# Editing a minibinder against a Bacteroidota N-acetyltransferase

The target is an N-acetyltransferase from Bacteroidota: MEIEITNNKQNGQFEYRTDEHLAYLAYRMRKKTMFFMHTKVPDELAGQGIASALASTALNYAKEKKYQIAVMCPFVSGYVEKHPEWHELYDDEYHEHFRKPRRP

The starting minibinder: GVEFMERLVDEAMEYFFDEVDKGGEEDVYRRFEKRVEKYGFKLSPLQRRFFAFVLALAEEYGLSEEEVKELVRYFERIFS

Predicted structure:
């Protein structure tokens, strides 16, 4: 299914909009880091893959723009856990490094 | 209620990004770190940083310990 996601930069959110409903992934930009704040999909749109489309579109956008990401949103967090190739985009200031032990 | 907790979390978001803009978000986290650890044991590092701002506003509003516990449960439900 093709799900058309738009980037509403004025409101800081990726959107899937119909005449009757709006699903979105809210974000904030600071320097070169994209903060994913929360995802909302109305019950009427549930089960259609819209939240995954929002997440994948947002993550691809961040990668294309060479942004880092900081994930507050539980949905995007779970998405990245299932698609660990996105870990390379994590902003180390906000996410723990996965490669090395911390020094005592 | 829920409406108050929603408003407080929304206000904390504005506060968090105001401090990010000024470079002060780490200072707020350090001031509330022990309180965050007391309540925020299932939060990611980023969520813990944000929760510090929620606790900072709870202090400003003079929330009781019981009210803070309610806020912690609400926050955890939304962000974990």
């Amino acid at each position: 299914m093709e799900i058309e996601i738009t980037n509403n930069k004025q409101n800081g959110q990726f959107e899937y909009r119909t005449d009757e409903h709006l699903a979105y992934l809210a974000y904030r930009m600071r320097k070169k880091t994209m903060f994913f704040m929360h995802t909302k999909v109305p019950d009427e749109l549930a089960g259609q893959g819209i939240a995954s489309a929002l997440a994948s579109t947002a993550l691809n956008y961040a990668k294309e723009k060479k942004y880092q990401i900081a994930v507050m949103c539980p949905f995007v967090s779970g998405y990245v856990e299932k698609h660990p190739e996105w870990h390379e985009l994590y902003d180390d200031e906000y996410h723990e490094h996965f490669r090395k032990p911390r020094r005592p | 209620g829920v409406e108050f907790m929603e408003r407080l979390v929304d206000e904390a978001m504005e506060y968090f990004f105001d401090e990010v803009d000024k470079g002060g978000e780490e200072d707020v986290y350090r001031r509330f770190e022990k309180r965050v650890e007391k309540y925020g044991f299932k939060l990611s590092p980023l969520q813990r940083r944000f929760f510090a701002f929620v606790l900072a506003l709870a202090e400003e509003y003079g929330l009781s310990e019981e009210e803070v516990k309610e806020l912690v449960r609400y926050f955890e439900r939304i962000f974990s």

Every structure and binding change here is a computational prediction, not an experimental observation.

## Ile78→Arg

Ile78, on the binder's fourth helix, only grazes target Pro74. The Ile78→Arg design is predicted to bind about as well as the start, which remains the incumbent, or best design so far. Arginine makes the same glancing contact, so there is probably little to gain or lose.

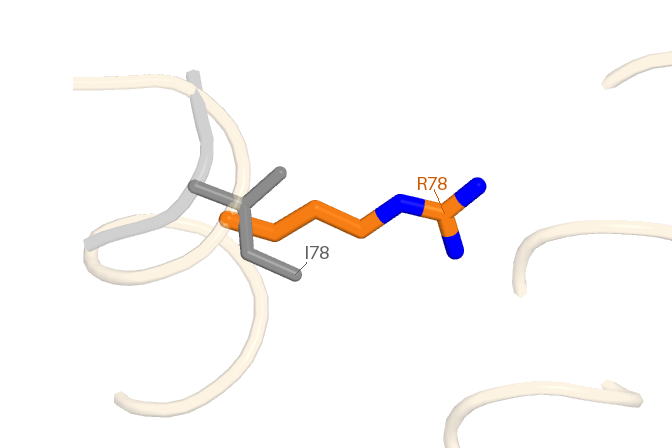
Ile78→Arg, with the old side chain gray and the new one orange; target residues, blue in these close-ups, are too distant to appear here. Only one of the repeated predictions is pictured each time, with dashes for its possible hydrogen bonds; only those that persist from model to model count as bonds in the text.

## Leu46→Tyr

Leu46, on the binder's third helix, nestles against target Ala70, Val71, Met72 and Tyr94. With Leu46→Tyr, predicted binding worsens, so leucine stays. The model cannot place this design reliably, but a bulky ring with a polar tip may fit this largely nonpolar patch poorly.

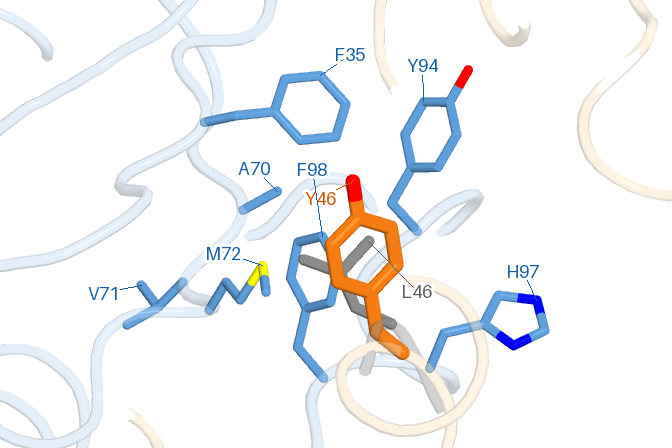
Leu46→Tyr among target residues including Ala70, Val71, Met72 and Tyr94.

## Arg49→Met

Binder Arg49, also on helix 3, brushes target Glu93 and Tyr94. Computed binding is weaker for Arg49→Met, and the edit is dropped. No dependable pose emerges, though losing a positive charge near the acidic Glu93 is a plausible cost.

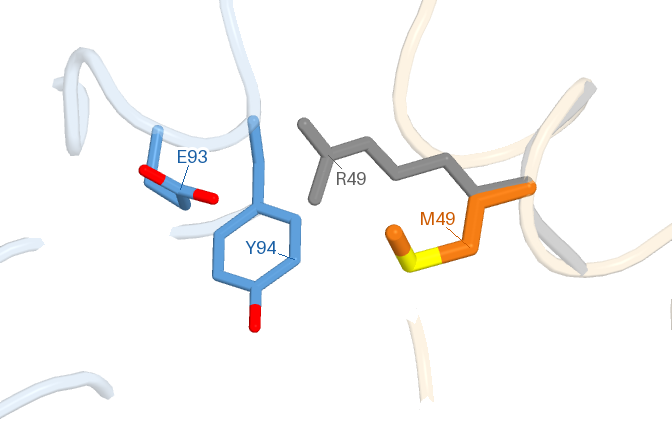
Arg49→Met laid onto the earlier design's pose, beside target Glu93 and Tyr94.

## Arg49→Lys

Arg49→Lys replaces the same arginine at the fringe of target Glu93 and Tyr94. The model expects binding to hold, and the incumbent stands. Lysine makes no lasting target contact yet is tolerated where methionine is not, suggesting that charge matters more than a particular contact.

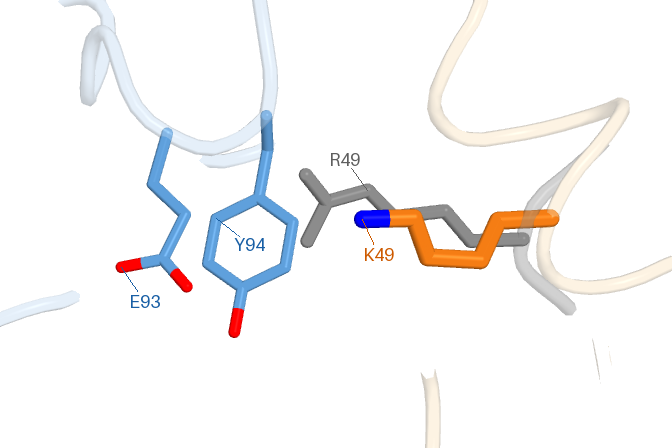
Arg49→Lys beside target Glu93 and Tyr94.

## Phe16→Met

Phe16, on the binder's first helix, rests against target Phe35. Phe16→Met is predicted to benefit binding, and this design becomes the incumbent.

Methionine only skims target Phe35 and Tyr94, but the binder shifts. Its Asp10 and Asp21 gain salt bridges to target Arg28 and Lys31, respectively, and its Met13 reaches Phe35. Meanwhile, its Phe17 leaves target Arg28 and Met37, and its Asp21 stops packing against Arg30. The flexible side chain may let the helix settle more favorably.

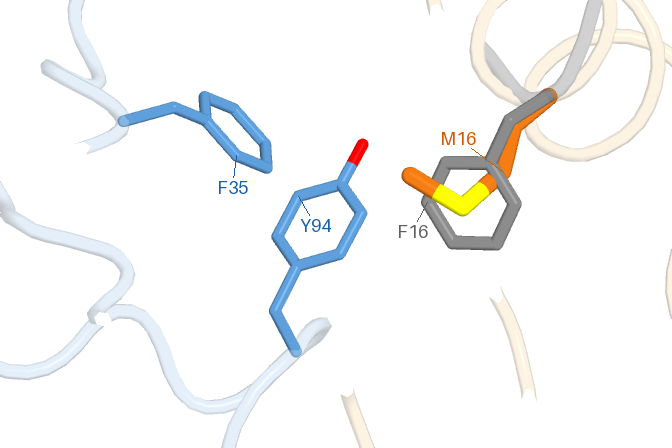
Phe16→Met near target Phe35 and Tyr94, with the old binder laid onto the new pose.

## Phe50→Leu and Phe79→Ser

Binder Phe50, on helix 3, touches target Met72, while Phe79, on helix 4, touches both Met37 and Met72. The model says Phe50→Leu with Phe79→Ser greatly weakens the interface, so neither is kept. There is no trustworthy pose. Stripping two rings from the methionines probably sacrifices hydrophobic packing, though each edit's share is unknown.

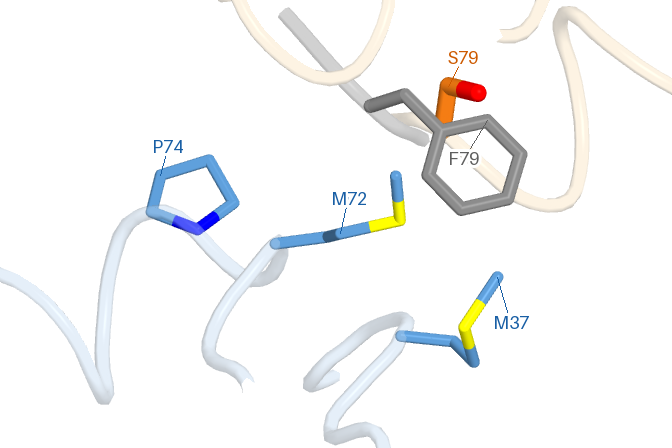
Phe79→Ser with target Met37, Met72 and Pro74.

## Met13→Phe and Phe17→Gln

On helix 1, binder Met13 lies against target Arg28, Phe35 and Met37, and binder Phe17 against Arg30 and Phe35. Together, Met13→Phe and Phe17→Gln come out inconsequential for predicted binding, leaving the incumbent in place.

Both positions keep their partners, and Gln17 adds a hydrogen bond to target Tyr94. Binder Asp18 gains a salt bridge to target Arg30, but binder Glu14 loses its bridge to Arg28, and binder Arg49 its hydrogen bond to the Glu93 backbone. These changes may cancel.

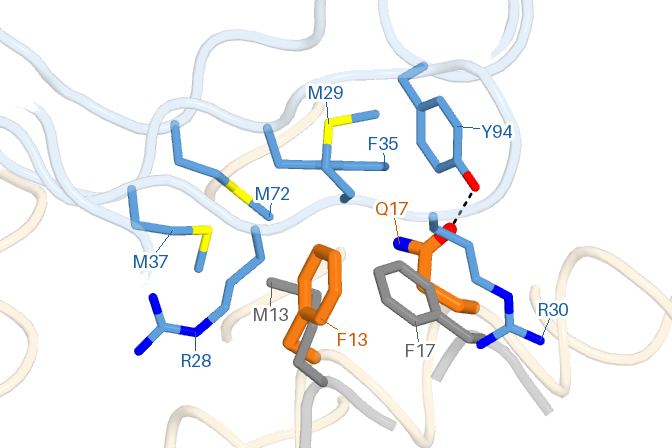
Met13→Phe and Phe17→Gln with target residues including Arg28, Arg30, Phe35, Met37 and Tyr94.

## Phe50→Tyr and Ser80→Tyr

Binder Phe50 presses on target Met72, and the binder's terminal Ser80 just reaches target Pro74. With Phe50→Tyr and Ser80→Tyr, predicted binding worsens sharply, and both are discarded. The pose is uncertain. Burying a hydroxyl beside Met72 could be costly, as could crowding at the chain's end.

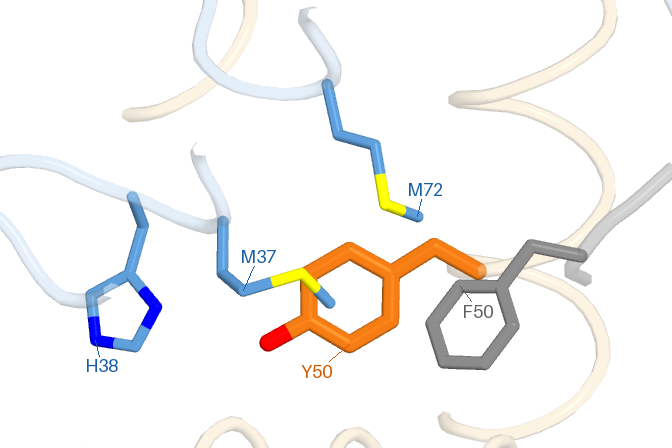
Phe50→Tyr with target Met37, His38 and Met72.

## Arg49→Glu

In the incumbent, Arg49 hydrogen-bonds to the backbone of target Glu93 and leans on Tyr94. Arg49→Glu gives weaker computed binding and is set aside. No reliable pose shows why, but repulsion from Glu93 would fit the earlier preference for arginine or lysine over methionine.

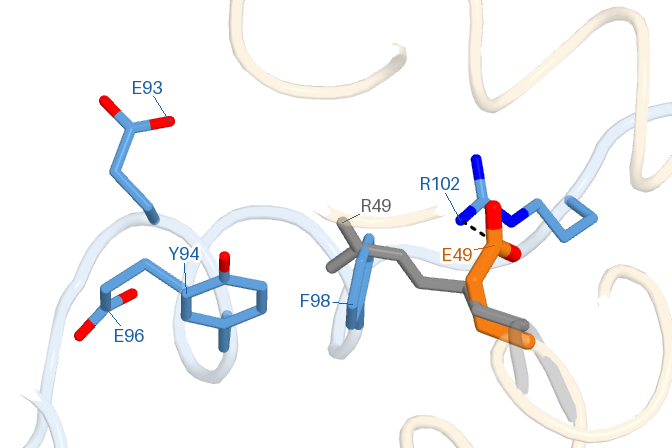
Arg49→Glu near target residues including Glu93, Tyr94 and Glu96.

## Met13→Trp and Phe17→Trp

Binder Met13 and Phe17 together cover target Arg28, Arg30, Phe35 and Met37. For Met13→Trp with Phe17→Trp, the model expects binding to fall, so the incumbent stays.

Trp13 adds a hydrogen bond to the backbone of target Met29, and Trp17 reaches Tyr94 and Phe98. However, the pose shifts: binder Glu14 and Asp21 lose their bridges to target Arg28 and Lys31, and binder Leu46 trades Ala70 for Phe98. The large rings may push the helix away from its charged partners.

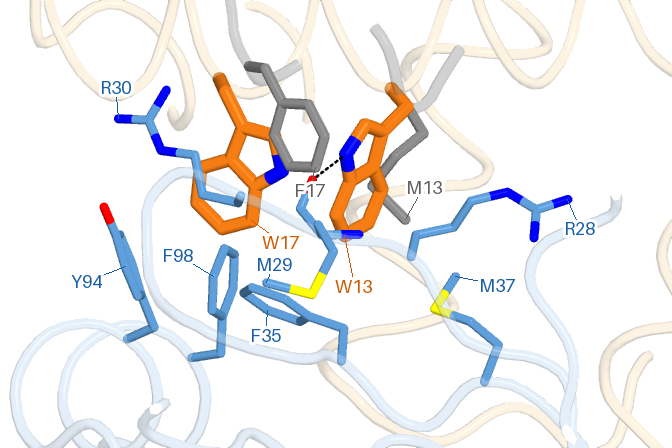
Met13→Trp and Phe17→Trp with target residues including Met29, Phe35, Tyr94 and Phe98.

## Asp10→Tyr and Lys42→Gln

Binder Asp10, on helix 1, forms a salt bridge with target Arg28, while Lys42, in a binder loop, has no regular target partner. Asp10→Tyr with Lys42→Gln is predicted to be highly detrimental, and neither carries forward. The model finds no convincing pose. Removing the charge that pairs with Arg28 is a likely cause, but the edits are not tested separately.

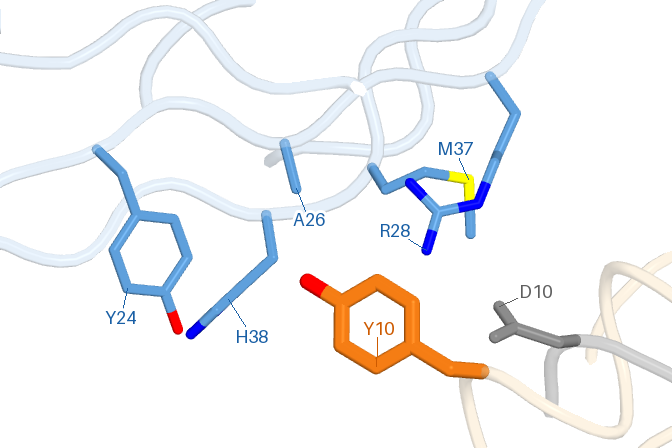
Asp10→Tyr among target residues including Arg28, Met37 and His38.

## Met13→Leu

Binder Met13 contacts Arg28, Phe35 and Met37 on the target's strands. The model says Met13→Leu strengthens the interface, making this the incumbent. Leucine keeps Arg28 and Met37, while binder Asp18 gains a bridge to target Arg30 and binder Glu14 loses one to Arg28. Leucine's compact, less flexible shape may suit this surface.

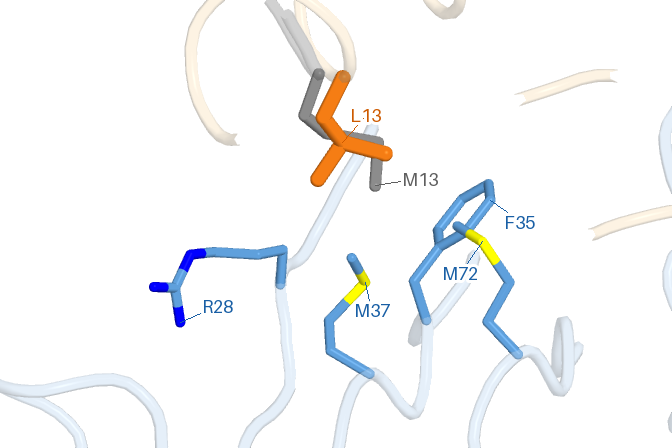
Met13→Leu with target Arg28, Phe35, Met37 and Met72.

## Phe41→Leu and Arg49→Lys

Phe41, in a binder loop, has no consistent target contact. Binder Arg49 now hydrogen-bonds to the backbones of target Glu93 and Tyr94 and rests against Tyr94 and Phe98. Phe41→Leu with Arg49→Lys is computed to be beneficial, and both join the incumbent.

Leu41 also lacks a target partner, while Lys49 forms a salt bridge with target Glu96. That bridge may help, but lysine alone was neutral in an earlier design, so neither edit can claim the gain.

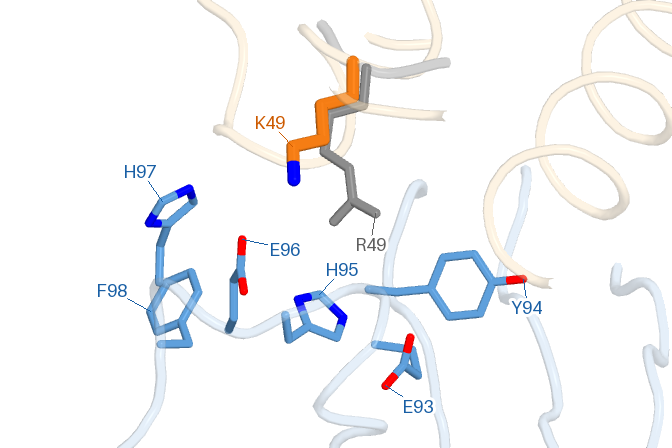
Arg49→Lys beside the target stretch from Glu93 to Phe98.

## Arg77→Glu and Ile78→Arg

On helix 4, binder Arg77 makes no persistent target contact, while Ile78 now touches target His38 and hydrogen-bonds to it through its own backbone. With Arg77→Glu and Ile78→Arg, predicted binding improves, and both are kept.

Arg78 stays against His38 without the hydrogen bond, and binder Met16 gains contact with target Met72. These contacts do not clearly explain the improvement.

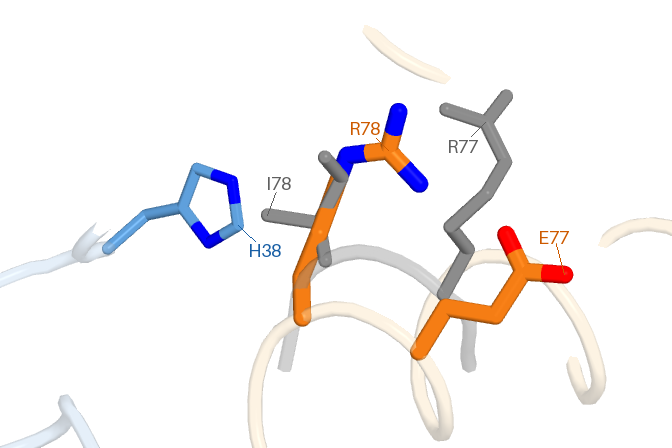
Arg77→Glu and Ile78→Arg with target His38.

## Phe32→Tyr

Binder Phe32, on helix 2, does not regularly meet the target. Computed binding is essentially unaltered by Phe32→Tyr, so the incumbent remains. Tyrosine finds no partner either, which probably explains the tie. Elsewhere, binder Leu46 gains target His95, and binder Lys49 loses Phe98.

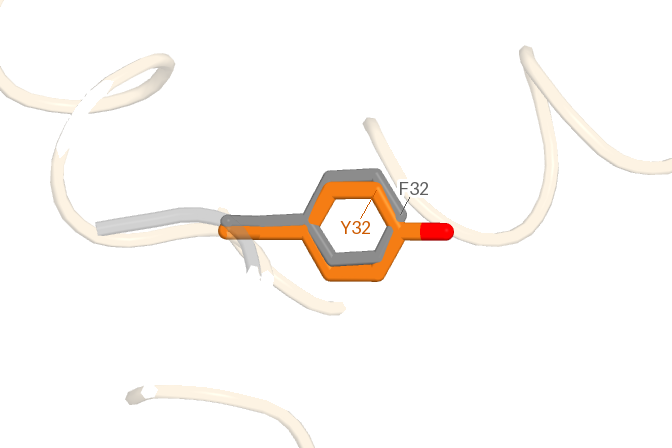
Phe32→Tyr, with no target residue near enough to draw.

## Phe17→Ala

Binder Phe17 now lies against target Arg30, Phe35 and Tyr94. For Phe17→Ala, the model expects binding to rise, and the design becomes the incumbent.

Alanine retains only Arg30, while binder Leu13 gains Phe35. Binder Glu14, Met16 and Lys49 lose contacts with target Arg28, Met72 and Phe98, respectively. A small side chain with a strong helix preference may help helix 1 seat itself, but the contacts alone do not explain the gain.

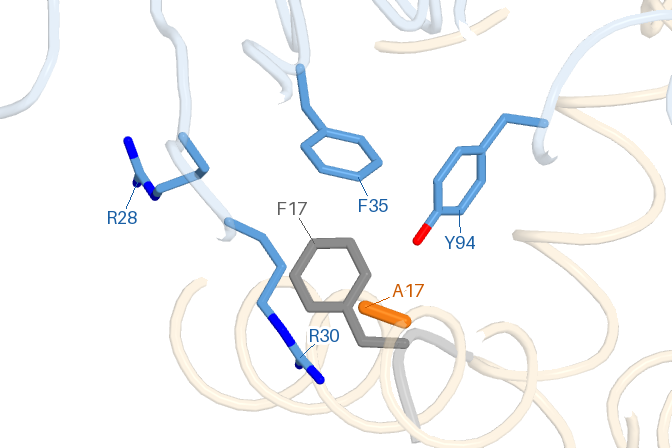
Phe17→Ala with target Arg28, Arg30, Phe35 and Tyr94.

## Asp21→Glu and Lys49→Arg

Binder Asp21, on helix 1, forms salt bridges with target Arg30 and Lys31, while binder Lys49 now lacks a stable partner. Asp21→Glu with Lys49→Arg is predicted to be neutral, and neither is adopted. Glu21 keeps the bridges and packs against Lys31, and Arg49 hydrogen-bonds to the backbone of target Tyr94. Both edits conserve charge, which may be what counts.

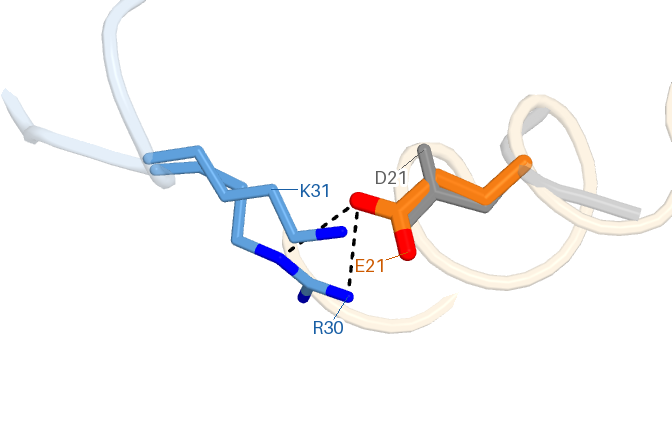
Asp21→Glu with target Arg30 and Lys31.

## Asp21→Glu

Here Asp21→Glu alone lengthens the binder acid paired with target Arg30 and Lys31. The model says the interface is about as strong as before, so aspartate stays. Both bridges persist, suggesting that these flexible basic partners accommodate either length.

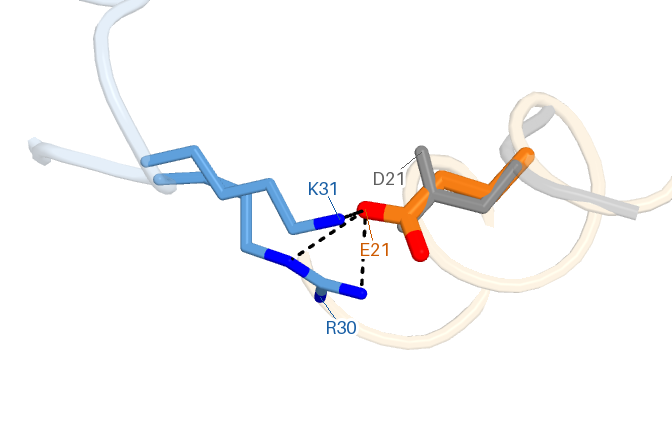
The single Asp21→Glu edit beside target Arg30 and Lys31.

## The final design

The best design is the one produced by Phe17→Ala, which also carries Met13→Leu, Phe16→Met, Phe41→Leu, Arg49→Lys, Arg77→Glu and Ile78→Arg. It is predicted to bind far better than the start, with a confidently modelled interface.

Its sequence: GVEFMERLVDEALEYMADEVDKGGEEDVYRRFEKRVEKYGLKLSPLQRKFFAFVLALAEEYGLSEEEVKELVRYFEERFS

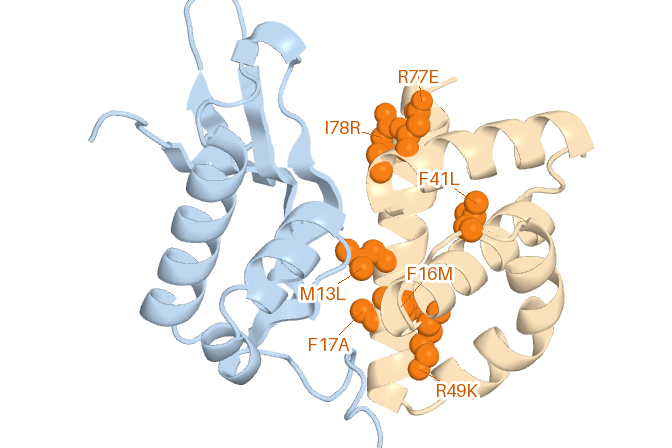
The final complex, with the target pale blue, the binder pale orange and side chains that differ from the start as orange spheres.

## What this target wants

The predictions favor a hydrophobic center: binder Leu46 against target Ala70, Met72 and Tyr94, and binder Phe50 and Phe79 against Met37 and Met72. Alongside, binder Gln47 hydrogen-bonds to the Met72 backbone, and binder Arg78 rests on target His38.

On helix 1, they favor modest nonpolar side chains: leucine at 13 against target Arg28, Phe35 and Met37, methionine at 16 against Tyr94, and alanine at 17 against Arg30. Acids at binder positions 10, 14, 18 and 21 complement target Arg28, Arg30 and Lys31, with either acid serving at 21. Binder position 49, near the target's acidic loop, does best with lysine or arginine.

The predictions argue against tyrosine at binder position 46, methionine or glutamate at 49, and paired tryptophans at 13 and 17. The steepest predicted losses come from double edits that remove Asp10 or Phe50, once together with Phe79, so those binder residues are safest left in place.